Designing a nanobody against KhpA

The surface that the nanobody covered on KhpA, an RNA-binding protein from Verrucomicrobiota, was built mainly from two helical stretches, one near the start of the chain and one toward its end. Phenylalanine, valine and leucine side chains gave it a hydrophobic character, with polar and charged residues close by.

The target sequence, which may be one domain of the protein, was: MQEFLEHVLPLLIDYPEDMVLTKQTSGKRTTFHLKVRQTDVGKVIGKHGQTIVAIRNLLSASAARHGEKAQLEIVE

The starting nanobody (VHH) sequence was: EVQLVESGGGLVQPGRSLTLSCAASGFTVSDYLMGWYRQAPGKQRELVAAIYGGKTSHADSVKGRFTISRDNAKNSIYLQMNSLRPEDTALYYCAAFDLAGGNAYWGQGTQVTVSS

The two are predicted to dock like this:
């Protein structure tokens, strides 16, 4: 899960050097917190939110295969 | 119909090189986030490299040794694997991620075995 986000998310944005990805795990639930430069926020979200929804869907499917839940939150 | 066909695997000695190919049909490789994954026996499938737009990313374990590339004219992606080590032994998969639709597509894999 984390490796996918660490290698995919930088490909979507202009300033990957400013990207910070942290995680918080509680039992079988993991929440990832993503910070990017403000001008890159729209690139992660995508038109009509399509990109962030796609990323969340891919993340959730991976987690569910192991009986886990995963969430992705964008923070400023 | 989306299809991904990997090729180029084989048995090689440590320190040698291989080039993997993935031919895509049913979509244009430049429109999707494309990647190479590998799965060693008893381990989870792991991302090796990804390419999207004009940018690439590589897992730390392969940085400096493996390079992902794309040829839009052949609608294909490649993985150049240099300085191969026994721990690189795995089934290597081509993957395509449709970030607009939220779907993932996988090839059947090509085996790479690094052994003396």
């Amino acid at each position: 899960m984390q490796e996918f986000l660490e290698h995919v998310l930088p490909l979507l944005i202009d300033y990957p050097e400013d990207m910070v990805l942290t995680k918080q795990t509680s039992g079988k639930r993991t929440t990832f917190h993503l910070k990017v430069r403000q001008t890159d926020v729209g690139k992660v979200i995508g038109k009509h939110g399509q990109t962030i929804v796609a990323i969340r869907n891919l993340l959730s499917a991976s987690a569910a295969r192991h009986g886990e839940k995963a969430q992705l939150e964008i923070v400023e | 119909e989306v299809q991904l066909v990997e090729s180029g695997g084989g048995l090689v000695q440590p320190g040698r090189s291989l080039t993997l190919s993935c031919a895509a049909s049913g979509f244009t490789v430049s429109d999707y986030l494309m990647g190479w994954y590998r799965q060693a026996p008893g381990k989870q499938r792991e991302l090796v490299a990804a390419i999207y737009g004009g940018k690439t990313s590589h897992a730390d374990s392969v940085k400096g040794r493996f390079t992902i590339s794309r040829d839009n004219a052949k609608n294909s992606i490649y993985l150049q694997m240099n300085s191969l080590r026994p721990e690189d032994t795995a089934l290597y998969y081509c993957a395509a991620f449709d970030l607009a639709g939220g779907n993932a597509y996988w090839g059947q894999g090509t085996q790479v075995t690094v052994s003396s």

Residues were numbered sequentially along each chain, not by an antibody scheme. All structures and changes in binding came from computer predictions, with nothing measured experimentally.

In the starting model, all three of the binder's variable loops, CDR1 to CDR3, reached the target. Leu33 in CDR1 lay against target Val8 and Leu11. In CDR2, Tyr52, Lys55 and Ser57 gathered around target Leu11, while Phe97 in CDR3 rested on target Phe4 and Leu58. A script chose the substitutions, all of them in the binder. Each variant was built on and compared with the reference, meaning the best design up to that point.

1. F97W with L99I was predicted to be deleterious. Binder Phe97 had packed against target Phe4 and Leu58, whereas Leu99 had only grazed the surface around target Leu12, Thr51 and Ala54. The variant could not be placed reliably on the target. The larger tryptophan ring or the differently branched isoleucine may have fitted poorly, and the starting design remained the reference.

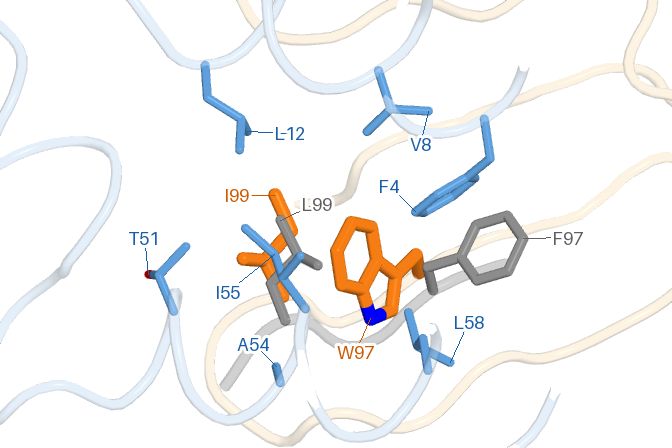
F97W and L99I are shown near target Phe4, Leu12, Ala54 and Leu58, with old side chains in gray, new ones in orange and target residues in blue. Here and below, any dashes link polar atoms that lie close in one sampled model; a bond that most other predictions lack is treated as absent in the text.

2. The variant carrying A59V and D98S was expected to be a stronger binder. In CDR2, Ala59 had hardly reached target Glu3 and His7, but valine packed against both, plausibly because its extra methyl groups bridged the gap. Binder position 98 only brushed target Ala54 as either aspartate or serine, and binder Leu33 lost its packing on target Leu11. This comparison could not divide the credit, and both substitutions entered the reference.

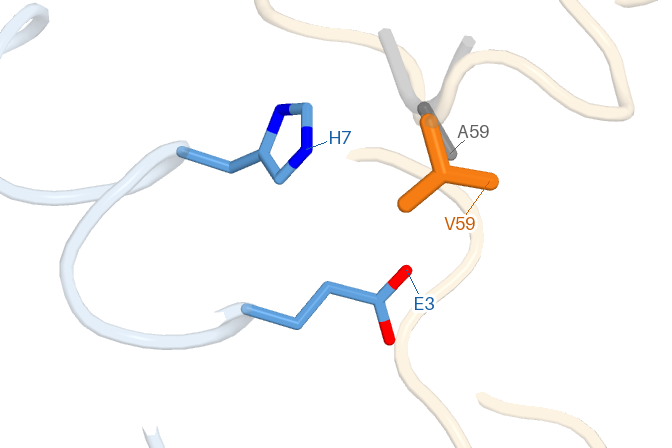
A59V is shown beside target Glu3 and His7.

3. F97D was strongly favored by the calculation. The phenylalanine had rested on target Phe4 and Leu58, while the aspartate made only glancing contact with target Ala54 and Leu58. Elsewhere, the binder's framework engaged differently: Tyr37 gained packing on target Phe4 and Ser62, and Gln44 exchanged target His66 for Arg65. Binder Leu33 and Leu47 lost their packing on target Val8 and His7, respectively. Removing the bulky ring may have let the nanobody settle into a better position, so the benefit need not have come from the new charge. This variant became the reference.

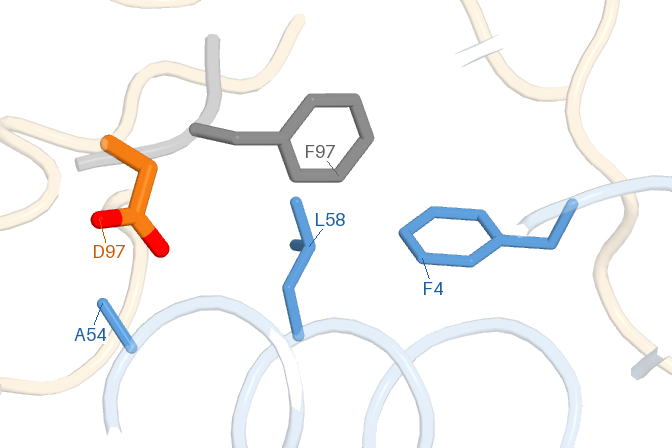
F97D is shown with target Phe4, Ala54 and Leu58.

4. With V59A, the nanobody was predicted to bind more weakly. Returning to alanine reduced the packing on target Glu3 and His7 to a light touch. Because nothing else was substituted, this isolated a contribution from binder Val59, probably due to its greater reach. The reference kept valine.

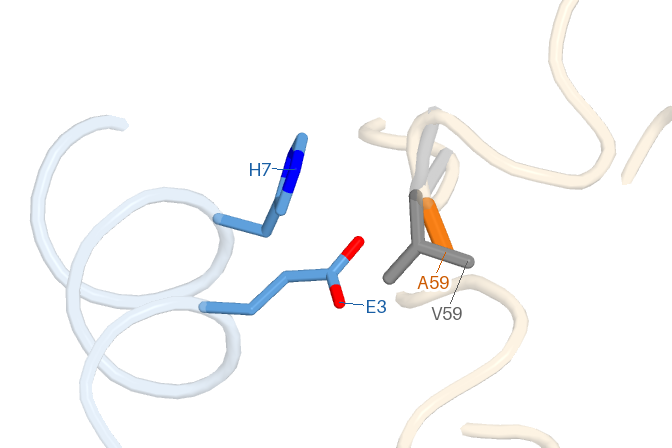
V59A is shown next to target Glu3 and His7.

5. Combining K55G with V59A was predicted to be highly deleterious. Binder Lys55 had hydrogen-bonded to the backbone of target Pro10 and Ile13 and lain against Leu11. Lysine can do both jobs because it has an amino group at the end of a long hydrocarbon chain, whereas glycine has no side chain. No dependable binding arrangement emerged, and losing these contacts probably added to the cost of shortening Val59. Neither substitution was kept.

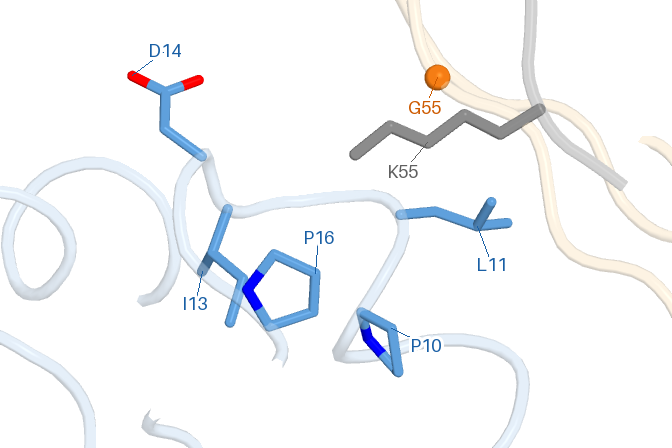
K55G is shown with target Pro10, Leu11 and Ile13.

6. The calculation strongly disfavored I51K, D97I and G102W together. All three original residues had made only faint contact: Ile51 with target Leu11, Asp97 with target Ala54 and Leu58, and Gly102 with target Ala54 and Asn57. The variant's position on the target was uncertain. A charge at the normally inward-facing position 51, or extra bulk in CDR3, could have been responsible, but no single cause was isolated. The reference stayed as it was.

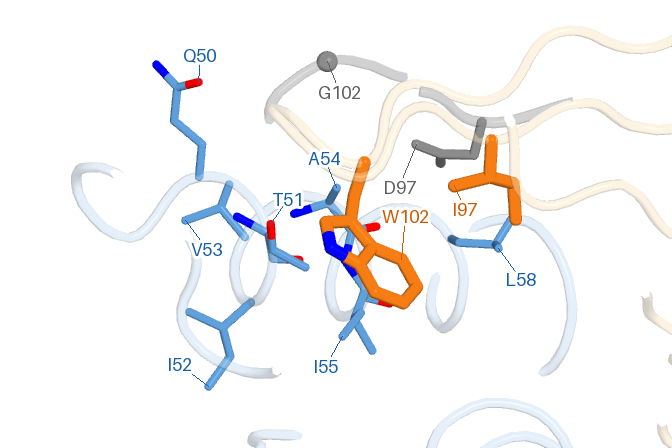
G102W and D97I are shown near target Gln50, Ala54 and Leu58, with the variant laid onto the reference's pose.

7. Y52F was predicted to be neutral. Phenylalanine packed on target Leu11 and Leu12 just as tyrosine had. This suggested that the aromatic ring supplied the contact with these nonpolar side chains and that the hydroxyl added little. The reference retained Tyr52.

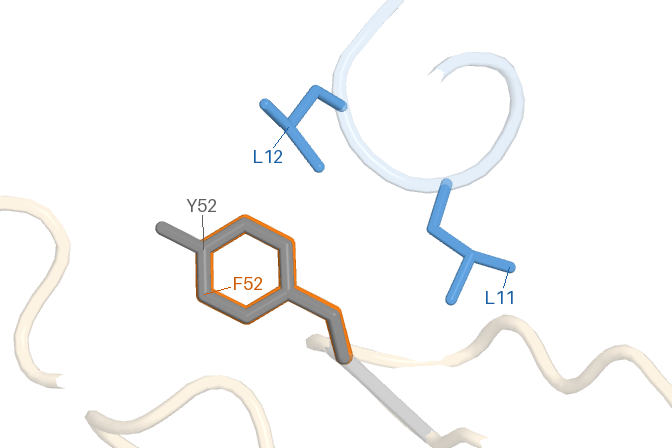
Y52F is shown against target Leu11 and Leu12.

8. The G101D variant was expected to be a much weaker binder. In CDR3, Gly101 had used its backbone to hydrogen-bond with the backbone of target Gln50 and with target Asn57. With aspartate there, the prediction gave no trustworthy complex. Glycine permits close approach and backbone angles that other residues find difficult, so a charged side chain may have crowded the helix or reshaped the loop. Gly101 was retained.

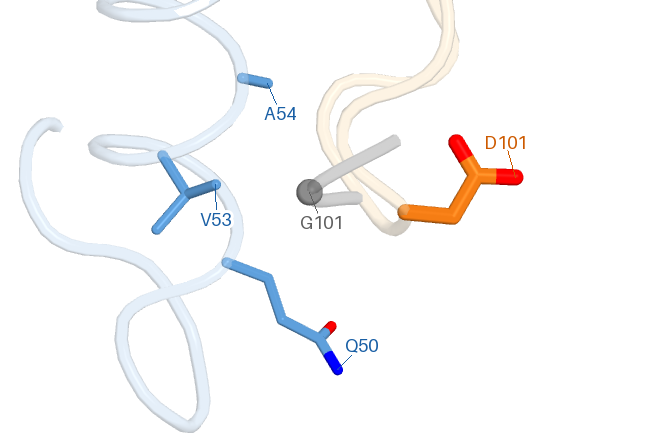
G101D is shown beside target Gln50, Val53 and Ala54.

9. T56V, L99Q and G101D were, as a set, strongly disfavored by the calculation. Binder Thr56 had only skimmed target Leu11, but Leu99 had packed on target Leu12 and made a backbone hydrogen bond to target Thr51. The variant could not be positioned with confidence. A polar glutamine might have suited the leucine contact poorly, but G101D alone had already carried a large penalty, so little could be concluded about its companions. None was carried forward.

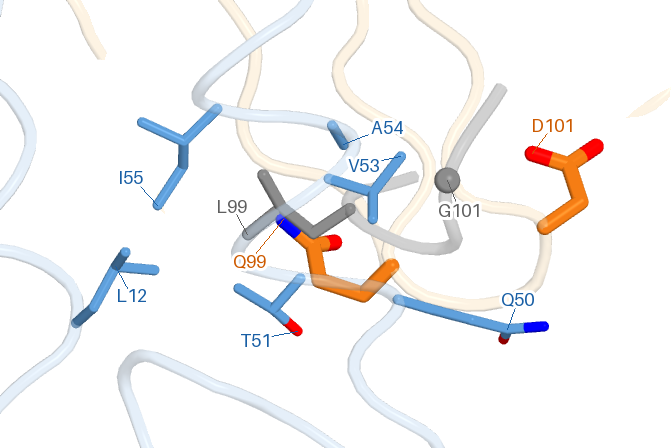
L99Q and G101D are shown with target Leu12, Gln50, Thr51 and Ala54.

10. A variant with Y52W, K55W and D97I was predicted to bind far more weakly. In the reference, Tyr52 covered target Leu11 and Leu12, Lys55 bonded to the target backbone, and Asp97 sat lightly by target Ala54 and Leu58. The new contacts could not be read because no reliable placement was found. Two tryptophans may have overfilled the space around target Leu11 while sacrificing the lysine's hydrogen bonds, and isoleucine may have undone the benefit of Asp97. The reference was unchanged.

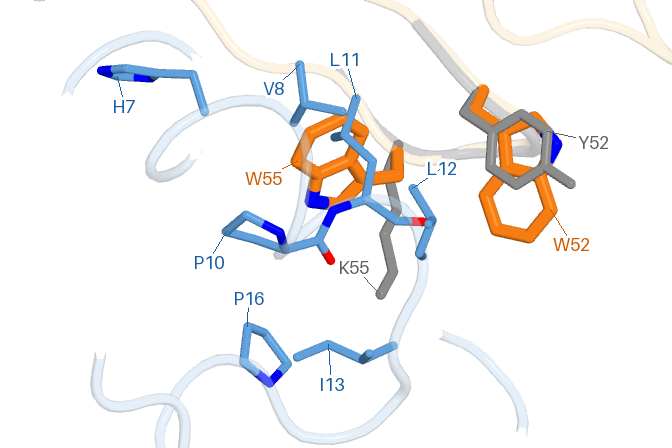
K55W and Y52W are shown near target Pro10, Leu11, Leu12 and Ile13, with the variant superimposed on the reference's pose.

11. A100Y paired with G102S was predicted to be severely deleterious. Binder Ala100 had lightly touched target Gln50 and Ala54, and Gly102 had done the same with target Ala54 and Asn57. The modelled complex became too uncertain to interpret. Both positions flanked Gly101, so a large ring on one side or the loss of a flexible glycine on the other could have disturbed its backbone bonds. The pair was dropped.

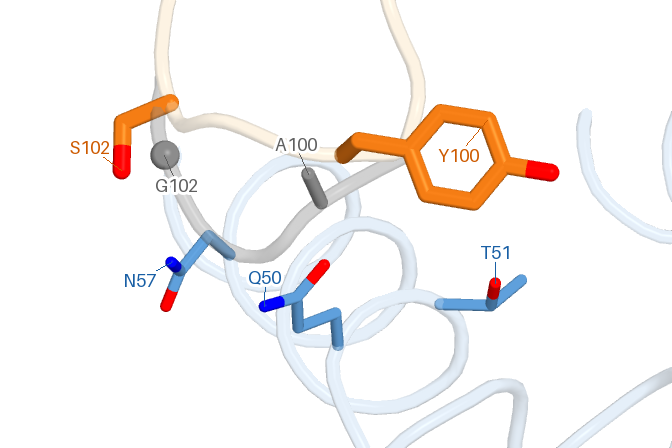
A100Y and G102S are shown with target Gln50, Thr51 and Asn57.

12. A100S was neither favored nor disfavored by the calculation. Serine, like alanine, made only marginal contact with target Gln50 and Ala54. A small polar group was apparently tolerated there without finding a useful partner, and the reference kept alanine.

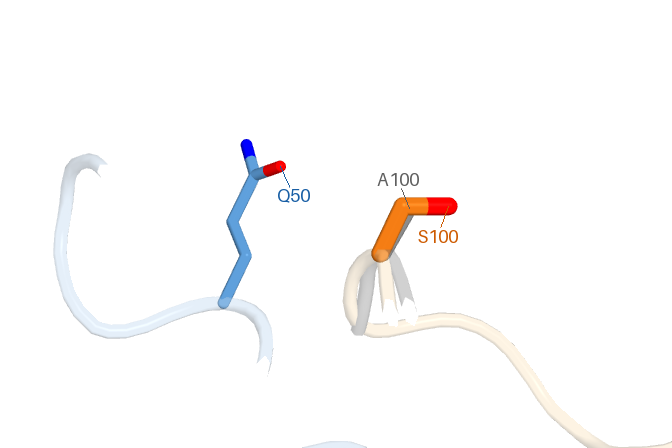
A100S is shown next to target Gln50.

13. V59A, D97L and A104L gave a variant expected to be a far weaker binder. Both new leucines packed on target Leu58, which their predecessors had scarcely reached. However, Ala59 fell short of packing on target Glu3 and His7. The binder also lost the packing of Tyr37 on target Ser62 and Gln44 on target Arg65, along with the hydrogen bond from Lys55 to the backbone of target Pro10. Added hydrophobic contact at one spot may thus have come at the expense of the wider fit, although V59A probably bore part of the cost. All three were discarded.

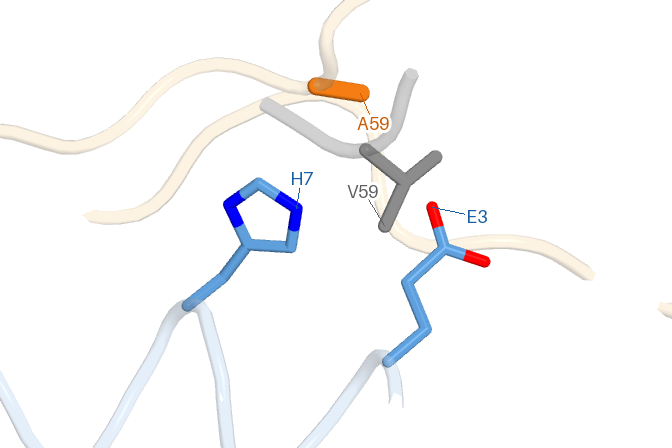
V59A is shown with target Glu3 and His7.

14. With T56W, S98D and A100H, the nanobody was predicted to bind more tightly. His100 packed against target Gln50, which alanine had only brushed. Trp56, despite its size, still just grazed target Leu11, and position 98 had no consistent target contact before or after its return to aspartate. Binder Ser57 lost its packing on target Leu11 and its hydrogen bond to the backbone of target His7. These mixed changes did not reveal which substitution helped, and all three passed into the reference.

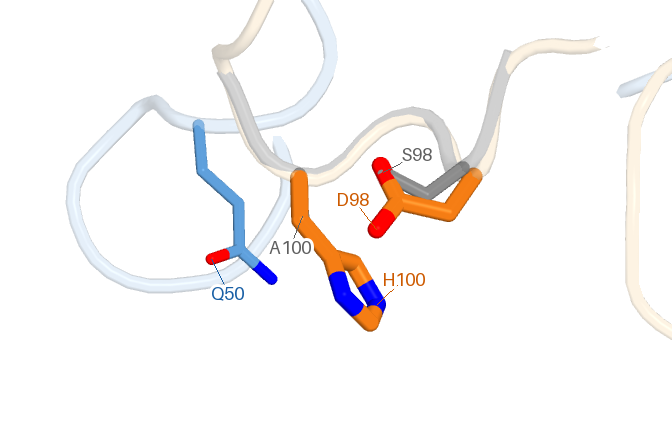
A100H and S98D are shown with target Gln50.

15. The combination of A50S, I51R and Y52L was heavily disfavored by the calculation. Binder Ala50 had been in slight contact with target Val8 and Leu11, and Ile51 with Leu11, while Tyr52 had packed on target Leu11 and Leu12. No convincing bound arrangement was obtained. Losing the aromatic ring, adding polarity beside a hydrophobic patch or placing a charge at position 51 could each have contributed. None was adopted.

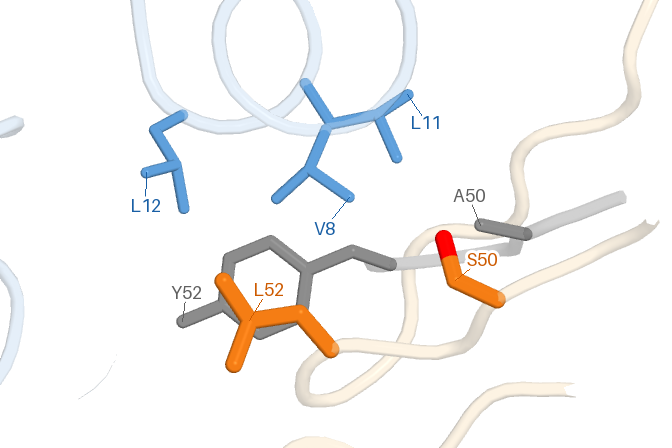
Y52L and A50S are shown near target Val8, Leu11 and Leu12.

16. The H100A variant was predicted to bind about as tightly as the reference. Packing on target Gln50 gave way to faint contact with Gln50 and Ala54, at no evident cost. The gain in variant 14 therefore probably owed more to T56W, S98D or both, though their contacts did not explain how. His100 stayed in the reference.

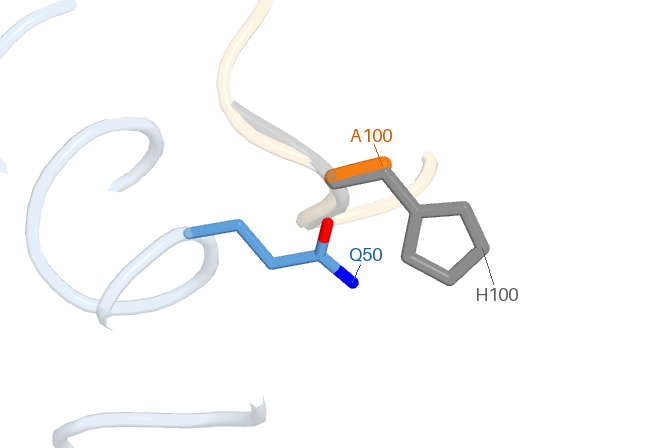
H100A is shown beside target Gln50.

The best design overall was variant 14, which differed from the start by T56W, A59V, F97D and A100H. It was predicted to bind far more tightly than the starting nanobody, although confidence in its modelled interface was only moderate.

Its sequence was: EVQLVESGGGLVQPGRSLTLSCAASGFTVSDYLMGWYRQAPGKQRELVAAIYGGKWSHVDSVKGRFTISRDNAKNSIYLQMNSLRPEDTALYYCAADDLHGGNAYWGQGTQVTVSS

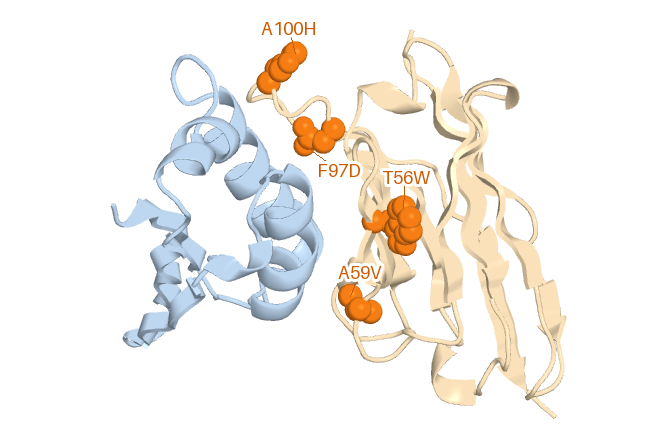
The whole final complex is shown with the target in pale blue, the binder in pale orange and the side chains that differ from the start as orange spheres.

Taken together, the predictions favored a binder that engaged both helical stretches of KhpA. Against the first, they favored an aromatic ring at binder position 52, either tyrosine or phenylalanine, over target Leu11 and Leu12, and valine over alanine at position 59 beside target Glu3 and His7. Binder Lys55 appeared worth keeping for its hydrogen bonds to the target backbone, although it was never substituted alone. Against the second stretch, the best model placed the nonpolar binder Leu99 on target Thr51 and Ala54 as well as Leu12, with the backbones of binder Gly101 and Gly102 bonding to target Asn57. Aspartate was strongly preferred to phenylalanine at position 97, where the change accompanied new packing of framework Tyr37 on target Phe4 and Ser62 and of Gln44 on target Arg65. Position 100 accepted alanine, serine or histidine.

The predictions argued most directly against putting aspartate at binder position 101 or shortening Val59. With less certainty, because the substitutions came in groups, they also argued against other bulky hydrophobic residues at position 97, positive charge at position 51, and replacing Lys55 or Gly102.